# Side-chain changes in a minibinder against a Kazal-like domain-containing protein

The target was a Kazal-like domain-containing protein from a Flavobacteriaceae bacterium.

Target sequence: MKKIILLFLFISFIFSCSNTDDVSKTPEIKGQYILQNVSCFCNLDNYDFTKNQLWFFPEQDLLVSKGDINDGIFISKPNEPSKFLIYDGVLTLNDNEREYTIEAKQNEIILSYIDNPNIADDEITYVFKKGNAEIECINPKAISIDTMCTKEYDPVCGCDGYTYSNPCVAKNYGVSSYKMGECSN

Starting binder sequence: MRYVFRDAAGRVRLILDEDGDPLYVDEGRPLTFSQEQIRAIPDPKARLLLREFLKKYEEALAAQ

Predicted structure:
């Protein structure tokens, strides 16, 4: 029994060294991702996909979506933080029981809805590009979309690239910094 | 409620409670489940709990 334990410790030590080098090549999924394209049997003519964003906060196990894409199969409640799990190339959201394959490349992620063989579903693929905003731009724990704000139109451009109707609304959507005025593109 | 996970031969390998805490772990062999095996589980809660457990389990093995 003691000799077997020593053998396991020795083997584990060797594997840990080898695996460390391999892990350095896997891209971390963290921060802002901006929707570029959706492949579906759906009507999205003239839709600006870049209004939709996905934010990954792996240290908190939280995901936040932004935007209003009508095909909400991936994201059921925008601006409401959801717990997520990525394991062995599958993204799982706690809130809607849906699963997606997730493929990470250097500056891109690709999500594909995993078809349920007992239910006829549309095949949907989402392509996101890594955004330039700092992860601290959105504080997922500060999001409070039900908190009342004035209805004054005093637009601000959030660090996430969204125009908010006023500073109070931007704050309620978790935005940590903004410039006065609408976003310029 | 309990979630029971079996290998291809039908032998029980893992039992989780409703919170994903292990009630039983077959320690005789390393736990492995392919994504094909996991997707074959009809209950989405069971799939989530299994993936959460396997992620922690594999991280613990890598830290040894």
């Amino acid at each position: 029994m003691k000799k077997i334990i020593l053998l396991f410790l020795f083997i584990s030590f060797i594997f840990s060294c080898s695996n460390t080098d391999d892990v350095s090549k896997t891209p971390e999924i963290k921060g802002q991702y901006i929707l570029q394209n959706v492949s579906c049997f759906c009507n999205l003519d003239n839709y600006d996909f870049t209004k939709n964003q996905l934010w990954f906060f792996p240290e908190q196990d939280l995901l936040v979506s932004k935007g209003d894409i009508n095909d909400g199969i991936f994201i059921s409640k925008p601006n409401e933080p959801s717990k997520f799990l990525i394991y062995d190339g599958v993204l799982t959201l706690n809130d809607n029981e849906r699963e997606y394959t997730i493929e990470a490349k250097q500056n891109e992620i690709i999500l594909s809805y995993i078809d349920n063989p007992n239910i006829a579903d549309d095949e949907i693929t989402y392509v996101f590009k890594k955004g330039n905003a700092e992860i601290e731009c959105i504080n997922p724990k500060a999001i409070s979309i039900d908190t009342m704000c004035t209805k004054e139109y005093d637009p601000v451009c959030g660090c996430d690239g969204y125009t908010y109707s006023n500073p109070c609304v931007a704050k309620n959507y978790g935005v940590s910094s903004y410039k006065m005025g609408e976003c310029s593109n | 409620m309990r979630y029971v996970f079996r290998d291809a031969a039908g032998r029980v390998r893992l039992i989780l409670d409703e919170d994903g805490d292990p009630l039983y772990v077959d320690e005789g062999r390393p736990l492995t489940f392919s994504q094909e095996q996991i997707r074959a589980i009809p209950d989405p809660k069971a799939r989530l709990l299994l993936r959460e457990f396997l992620k922690k389990y594999e991280e613990a093995l890598a830290a040894q």

Every structure and binding outcome described here came from prediction, and none from experiment.

## Helix 2 and the target's strands

The first round made P44→V, L48→Q and R51→Y in the binder's second helix, and the variant greatly underperformed the starting design in silico. Originally, P44 had rested on target E97 and L48 on target T92, while R51 lay across target Y87 and V90 and formed a salt bridge with E99. The variant could not be placed reliably. Tyrosine cannot supply arginine's charge, but any of the three changes might have been responsible. The starting design remained the parent, the best design so far and the basis for the next round.

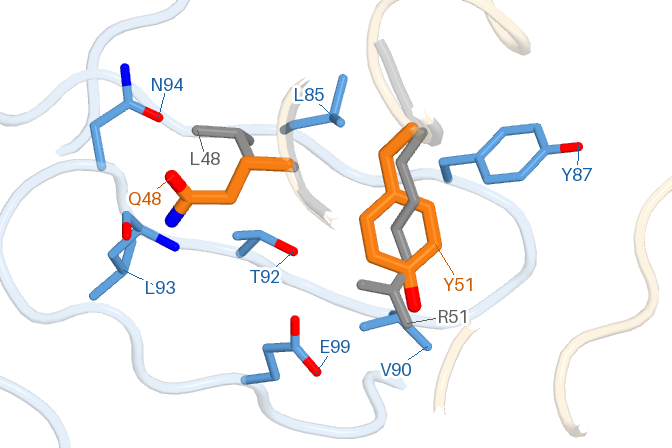
R51→Y and L48→Q near target Y87, V90, T92 and E99, with the variant laid onto the parent's pose, old side chains in gray, new ones in orange and target residues in blue. Each close-up shows one of several predicted models, with close polar atoms joined by dashes; some don't hold up in repeat predictions, and the text doesn't count them.

Round 2 combined R51→H, E52→I and A62→Y, which also underperformed by a wide margin in silico. Binder E52 had touched target L85, whereas A62 had no lasting contact. No dependable pose emerged. Histidine is shorter than arginine and mostly neutral, so it plausibly failed to pair with target E99, although its effect was not isolated.

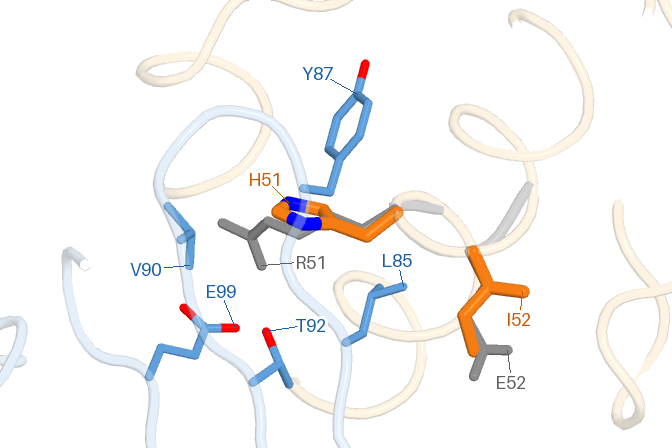
R51→H and E52→I near target L85, Y87 and E99, with the variant laid onto the parent's pose.

With K45→R alone, round 3 outperformed the parent in silico. The lysine had made no persistent contact, but the arginine lay against target E97, where its broad, positive guanidinium group probably suited the acidic side chain. The pose shifted, giving binder Q35 a hydrogen bond to the backbone of target D88 and drawing binder E52 off target L85. This variant became the parent.

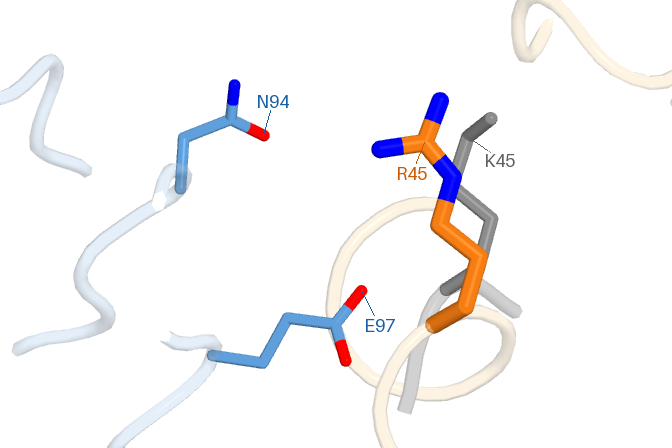
K45→R beside target N94 and E97.

Round 4 paired R39→Q in helix 1 with R51→K, and heavy underperformance in silico followed. Binder R39 had leaned on I114 in a target loop, and R51 had spanned target Y87, V90 and E99. The variant had no trustworthy pose. Lysine preserves the charge at position 51 but lacks arginine's flat, hydrogen-bonding end, so charge alone may have been insufficient. This round could not separate that possibility from an effect of R39→Q.

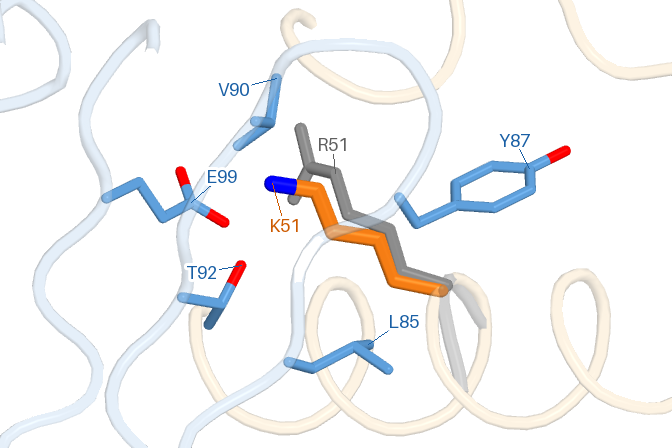
R51→K near target Y87, V90 and E99, with the variant laid onto the parent's pose.

In round 5, P44→N, K55→F and E58→D together badly underperformed the parent in silico. Binder P44 had only grazed target E97. K55, however, had lain on target L85 and Y87 and hydrogen-bonded to the I86 backbone, while E58 had both packed against and hydrogen-bonded to Y87. No pose was well supported. A rigid phenyl ring might have fitted poorly, or the shorter aspartate might have fallen short of the tyrosine.

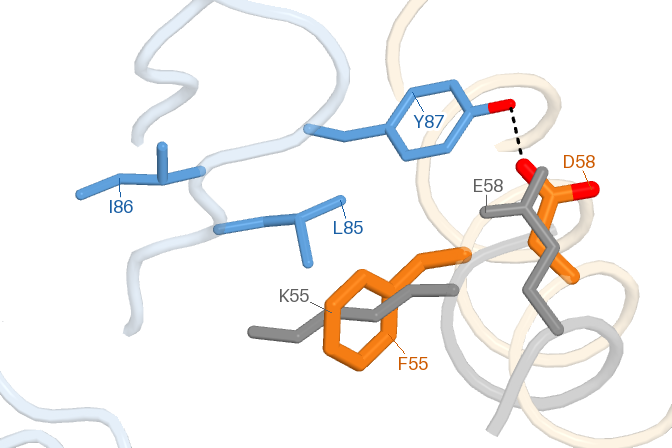
K55→F and E58→D beside target L85, I86 and Y87.

## Helix 1 and its surroundings

Round 6 introduced R2→E and R39→Q, and the pair outperformed the parent in silico. Binder position 2 stayed away from the target before and after. Position 39 exchanged its packing on target I114 for a hydrogen bond to E99, for which glutamine's amide is a suitable donor. That bond offered the visible explanation, though R2→E could have contributed indirectly. The result also made R51→K the likelier cause of the loss in round 4. Both R2→E and R39→Q were carried forward.

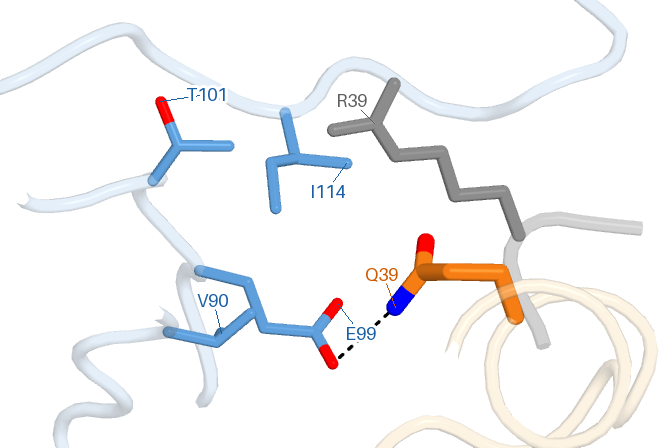
R39→Q among target V90, E99, T101 and I114.

The single change I38→F, in round 7, greatly underperformed in silico. The isoleucine had only brushed target Y87, and the phenylalanine packed against it more fully. The pose moved, however, so binder Q35 lost its packing on target D88 and binder Q39 lost its hydrogen bond to E99. The larger ring apparently gained its own contact at the expense of its neighbors on helix 1.

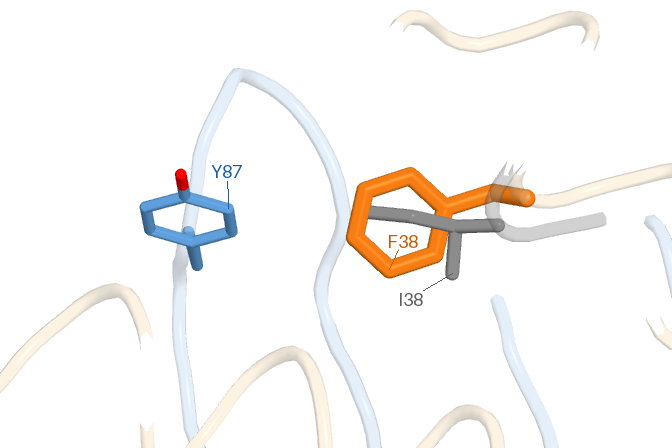
I38→F beside target Y87.

Round 8 tested Q37→E, which roughly matched the parent in silico. Neither side chain engaged the target consistently, which probably explained why the added negative charge mattered little despite a shift in pose. The parent was retained.

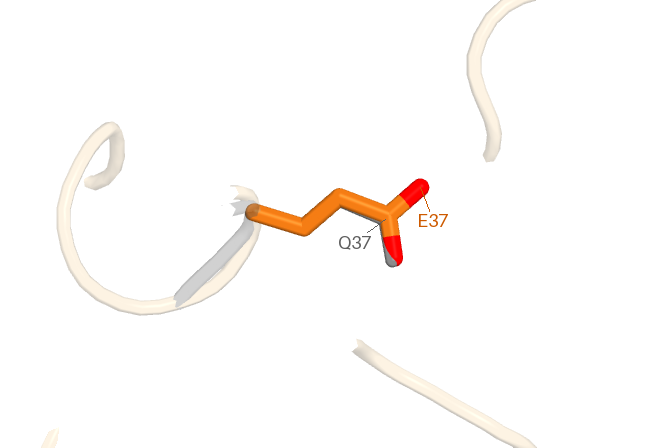
Q37→E, with the parent laid onto the new pose and no target residue close enough to be drawn.

## The face against target L85 and Y87

Round 9 brought together I38→F, L48→E and K55→R, and the variant underperformed severely in silico. Binder L48 had been resting on target T92 and N94, and K55 on L85 and Y87. The new complex was too uncertain to interpret. A glutamate at 48 might have been repelled by nearby target E97, but I38→F had already been costly alone, so little could be concluded about the other two changes.

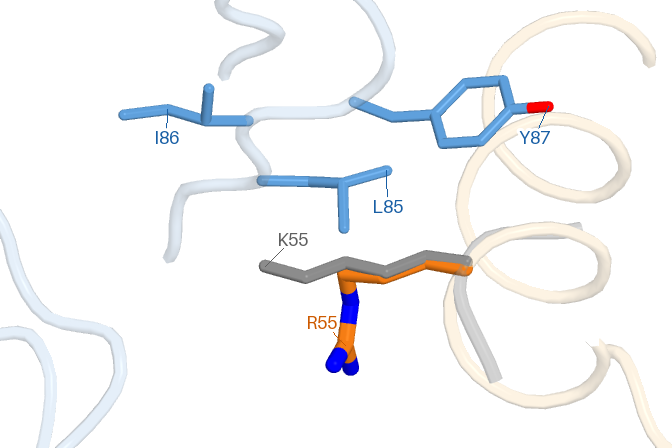
K55→R near target L85, I86 and Y87, with the variant laid onto the parent's pose.

R51→A, L54→Y and A63→V made up round 10, which likewise greatly underperformed in silico. Binder L54 had packed against target Y87, and A63 had no stable contact. There was no convincing pose. Alanine removed nearly all of the side chain that had reached target Y87, V90 and E99 from position 51, while tyrosine at 54 may have crowded Y87.

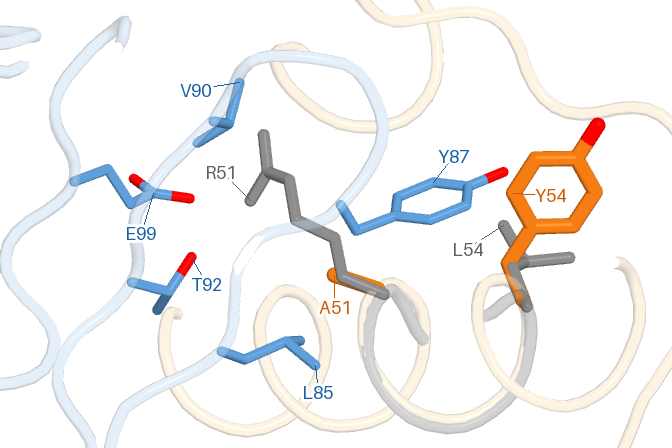
R51→A and L54→Y near target Y87, V90 and E99, with the variant laid onto the parent's pose.

The combination of I15→V, E52→K and K55→I in round 11 outperformed the parent in silico. Position 15, in a binder strand, remained out of contact, and K52 touched target L85 as the glutamate had in this parent. I55 gave up the lysine's hydrogen bond to the target I86 backbone but kept its packing on L85 and Y87, a largely nonpolar patch suited to isoleucine. As the pose adjusted, binder I38 settled on target Y87, L48 reached E97 and R51 reached L85. This broader fit may have accounted for the gain, although no single change could be credited. All three entered the new parent.

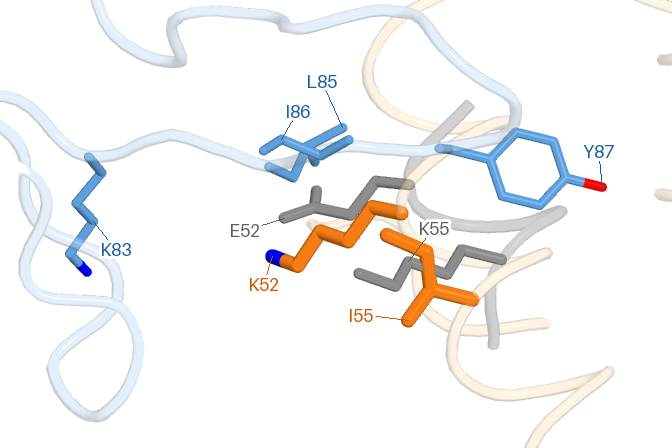
K55→I and E52→K beside target K83, L85, I86 and Y87.

Round 12 applied R45→K and L48→I, and underperformance in silico was pronounced. In the parent, R45 both packed against target E97 and formed a salt bridge with it, whereas the lysine scarcely reached it. I48 preserved the leucine's contacts with target T92, N94 and E97, but the pose shifted and binder K52 left L85. Together with round 3, this pointed to a preference for arginine at 45, without excluding a cost from the branched isoleucine.

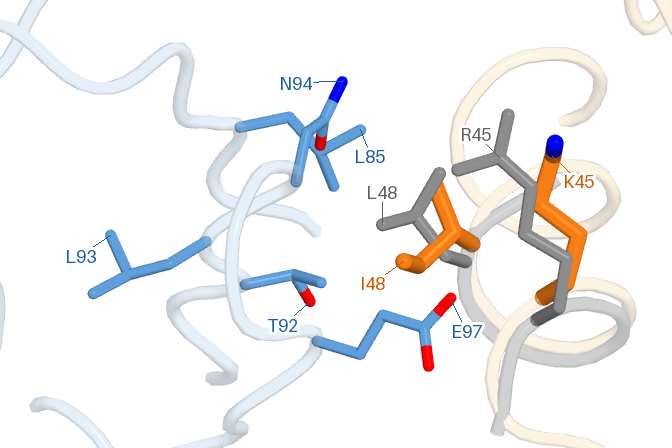
L48→I and R45→K near target T92, N94 and E97.

In round 13, F33→I, I38→L and I55→M greatly underperformed the parent in silico. All three original residues had bordered target Y87, the loop residue F33 only faintly, and I55 had also covered L85. No reliable pose was found. Because the replacements were all hydrophobic too, side-chain shape seemed to matter, either around the tyrosine or within the binder's own fold.

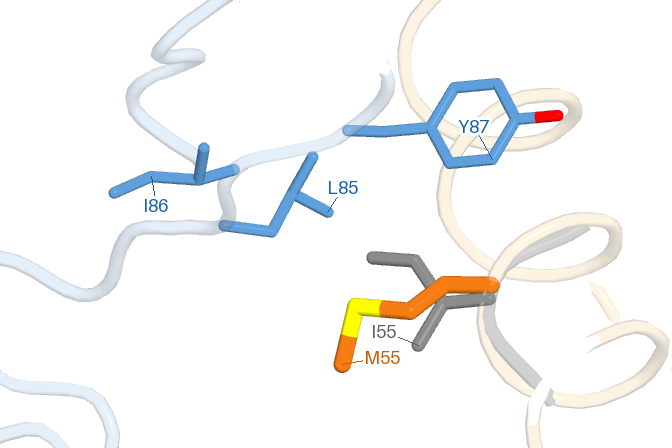
I55→M near target L85, I86 and Y87, with the variant laid onto the parent's pose.

## Polar contacts and the interface rim

Round 14, comprising Q39→W, R51→S and E58→Y, also underperformed by a large margin in silico. Binder Q39 and R51 had both bonded to target E99, and E58 had hydrogen-bonded to Y87. The variant's placement remained unresolved. Replacing all three polar partners at once, with two bulky rings and a short serine, probably disrupted that network.

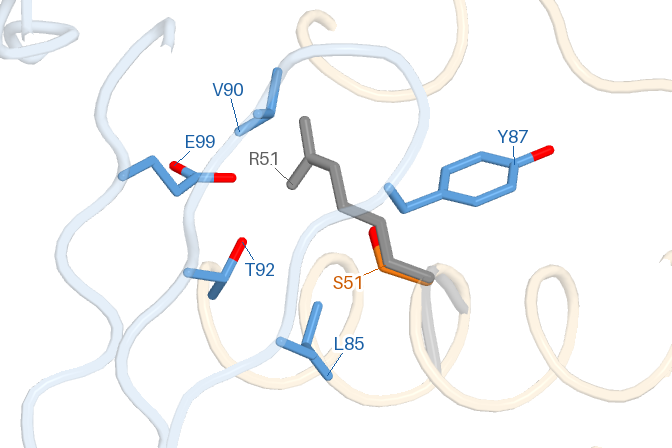
R51→S near target L85, Y87, V90 and E99, with the variant laid onto the parent's pose.

When I38→S and K52→Y were made in round 15, the variant underperformed sharply in silico. The parent's I38 had rested on target Y87 and its K52 on L85, but the variant gave no credible pose. Serine would offer little nonpolar surface to Y87, and a tyrosine ring might have been awkward beside L85. Their contributions could not be separated.

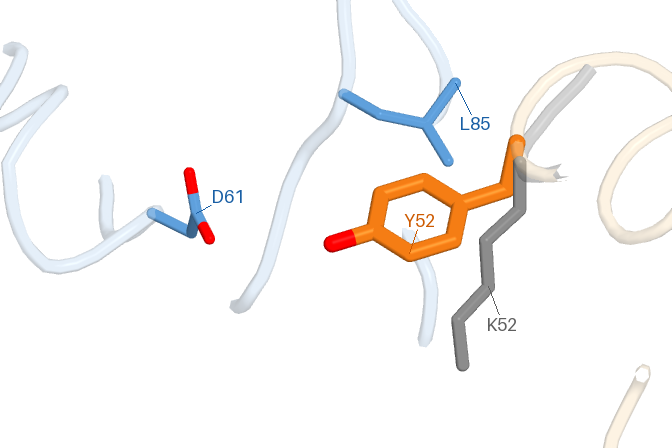
K52→Y near target D61 and L85, with the variant laid onto the parent's pose.

Round 16 tried F33→I, R51→V and K52→I, which greatly underperformed in silico. The binder adopted a different pose, with V51 on target C42 and I124, I52 on target G72 and I124, and I33 out of steady contact. Positions 51 and 52 had thus abandoned target L85, and the salt bridge from 51 to E99 was gone. Without the arginine, the more hydrophobic helix may have lacked an anchor to the original site.

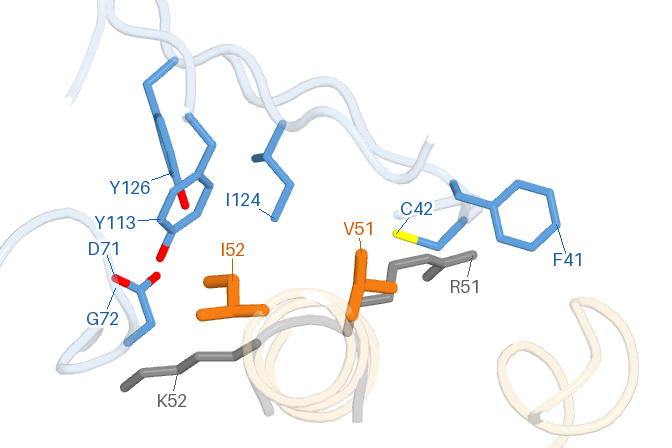
R51→V and K52→I near target C42, G72 and I124, with the parent laid onto the new pose.

Round 17 changed only K52→M and underperformed the parent in silico. Methionine still packed against target L85, but the pose shifted, and binder L48 gained L85 while losing E97. Lysine's charge may have helped near this acidic part of the target, but the contacts did not clearly explain the difference.

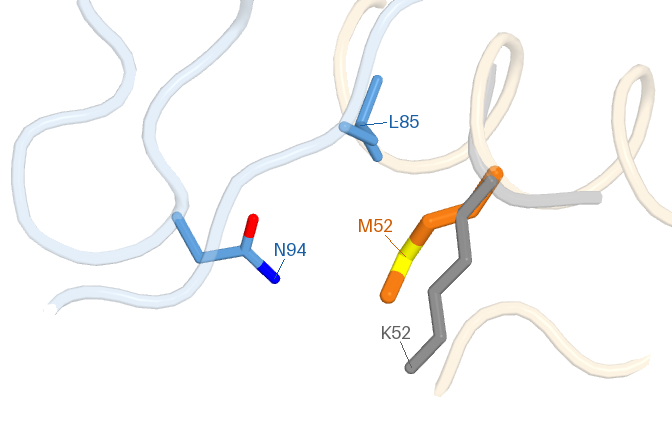
K52→M beside target L85 and N94.

## The interface as a whole

The best design was that of round 11, carrying R2→E, I15→V, R39→Q, K45→R, E52→K and K55→I. It greatly outperformed the starting design in silico, and its interface was predicted with confidence.

Final binder sequence: MEYVFRDAAGRVRLVLDEDGDPLYVDEGRPLTFSQEQIQAIPDPRARLLLRKFLIKYEEALAAQ

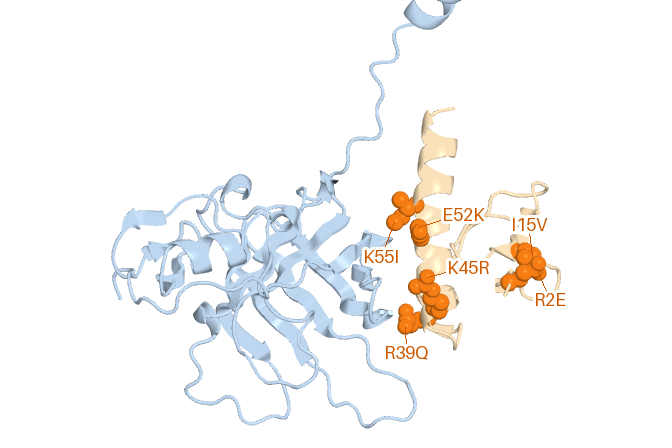
The final complex, with the target in pale blue, the binder in pale orange and side chains that differ from the start as orange spheres.

The predictions favored a binder that covered the target's exposed L85, Y87 and V90 while pairing with its acidic E97 and E99. Arginine at binder position 51 served both purposes, and every variant lacking it fared far worse, although each carried other changes. Arginine was preferred to lysine at 45, opposite E97. R47 added a salt bridge to E99, and Q39 supplied a hydrogen bond to the same residue.

Around target Y87, the models favored aliphatic side chains at binder I38, L54 and I55, with E58 as a hydrogen-bonding partner. Binder L48 covered target T92, N94 and E97, Q35 rested on V90, and lysine was preferred to methionine at 52, beside L85. The predictions argued against phenylalanine at 38, against giving up the arginines at 45 and 51, and against assuming that a chemically similar side chain would preserve the fit.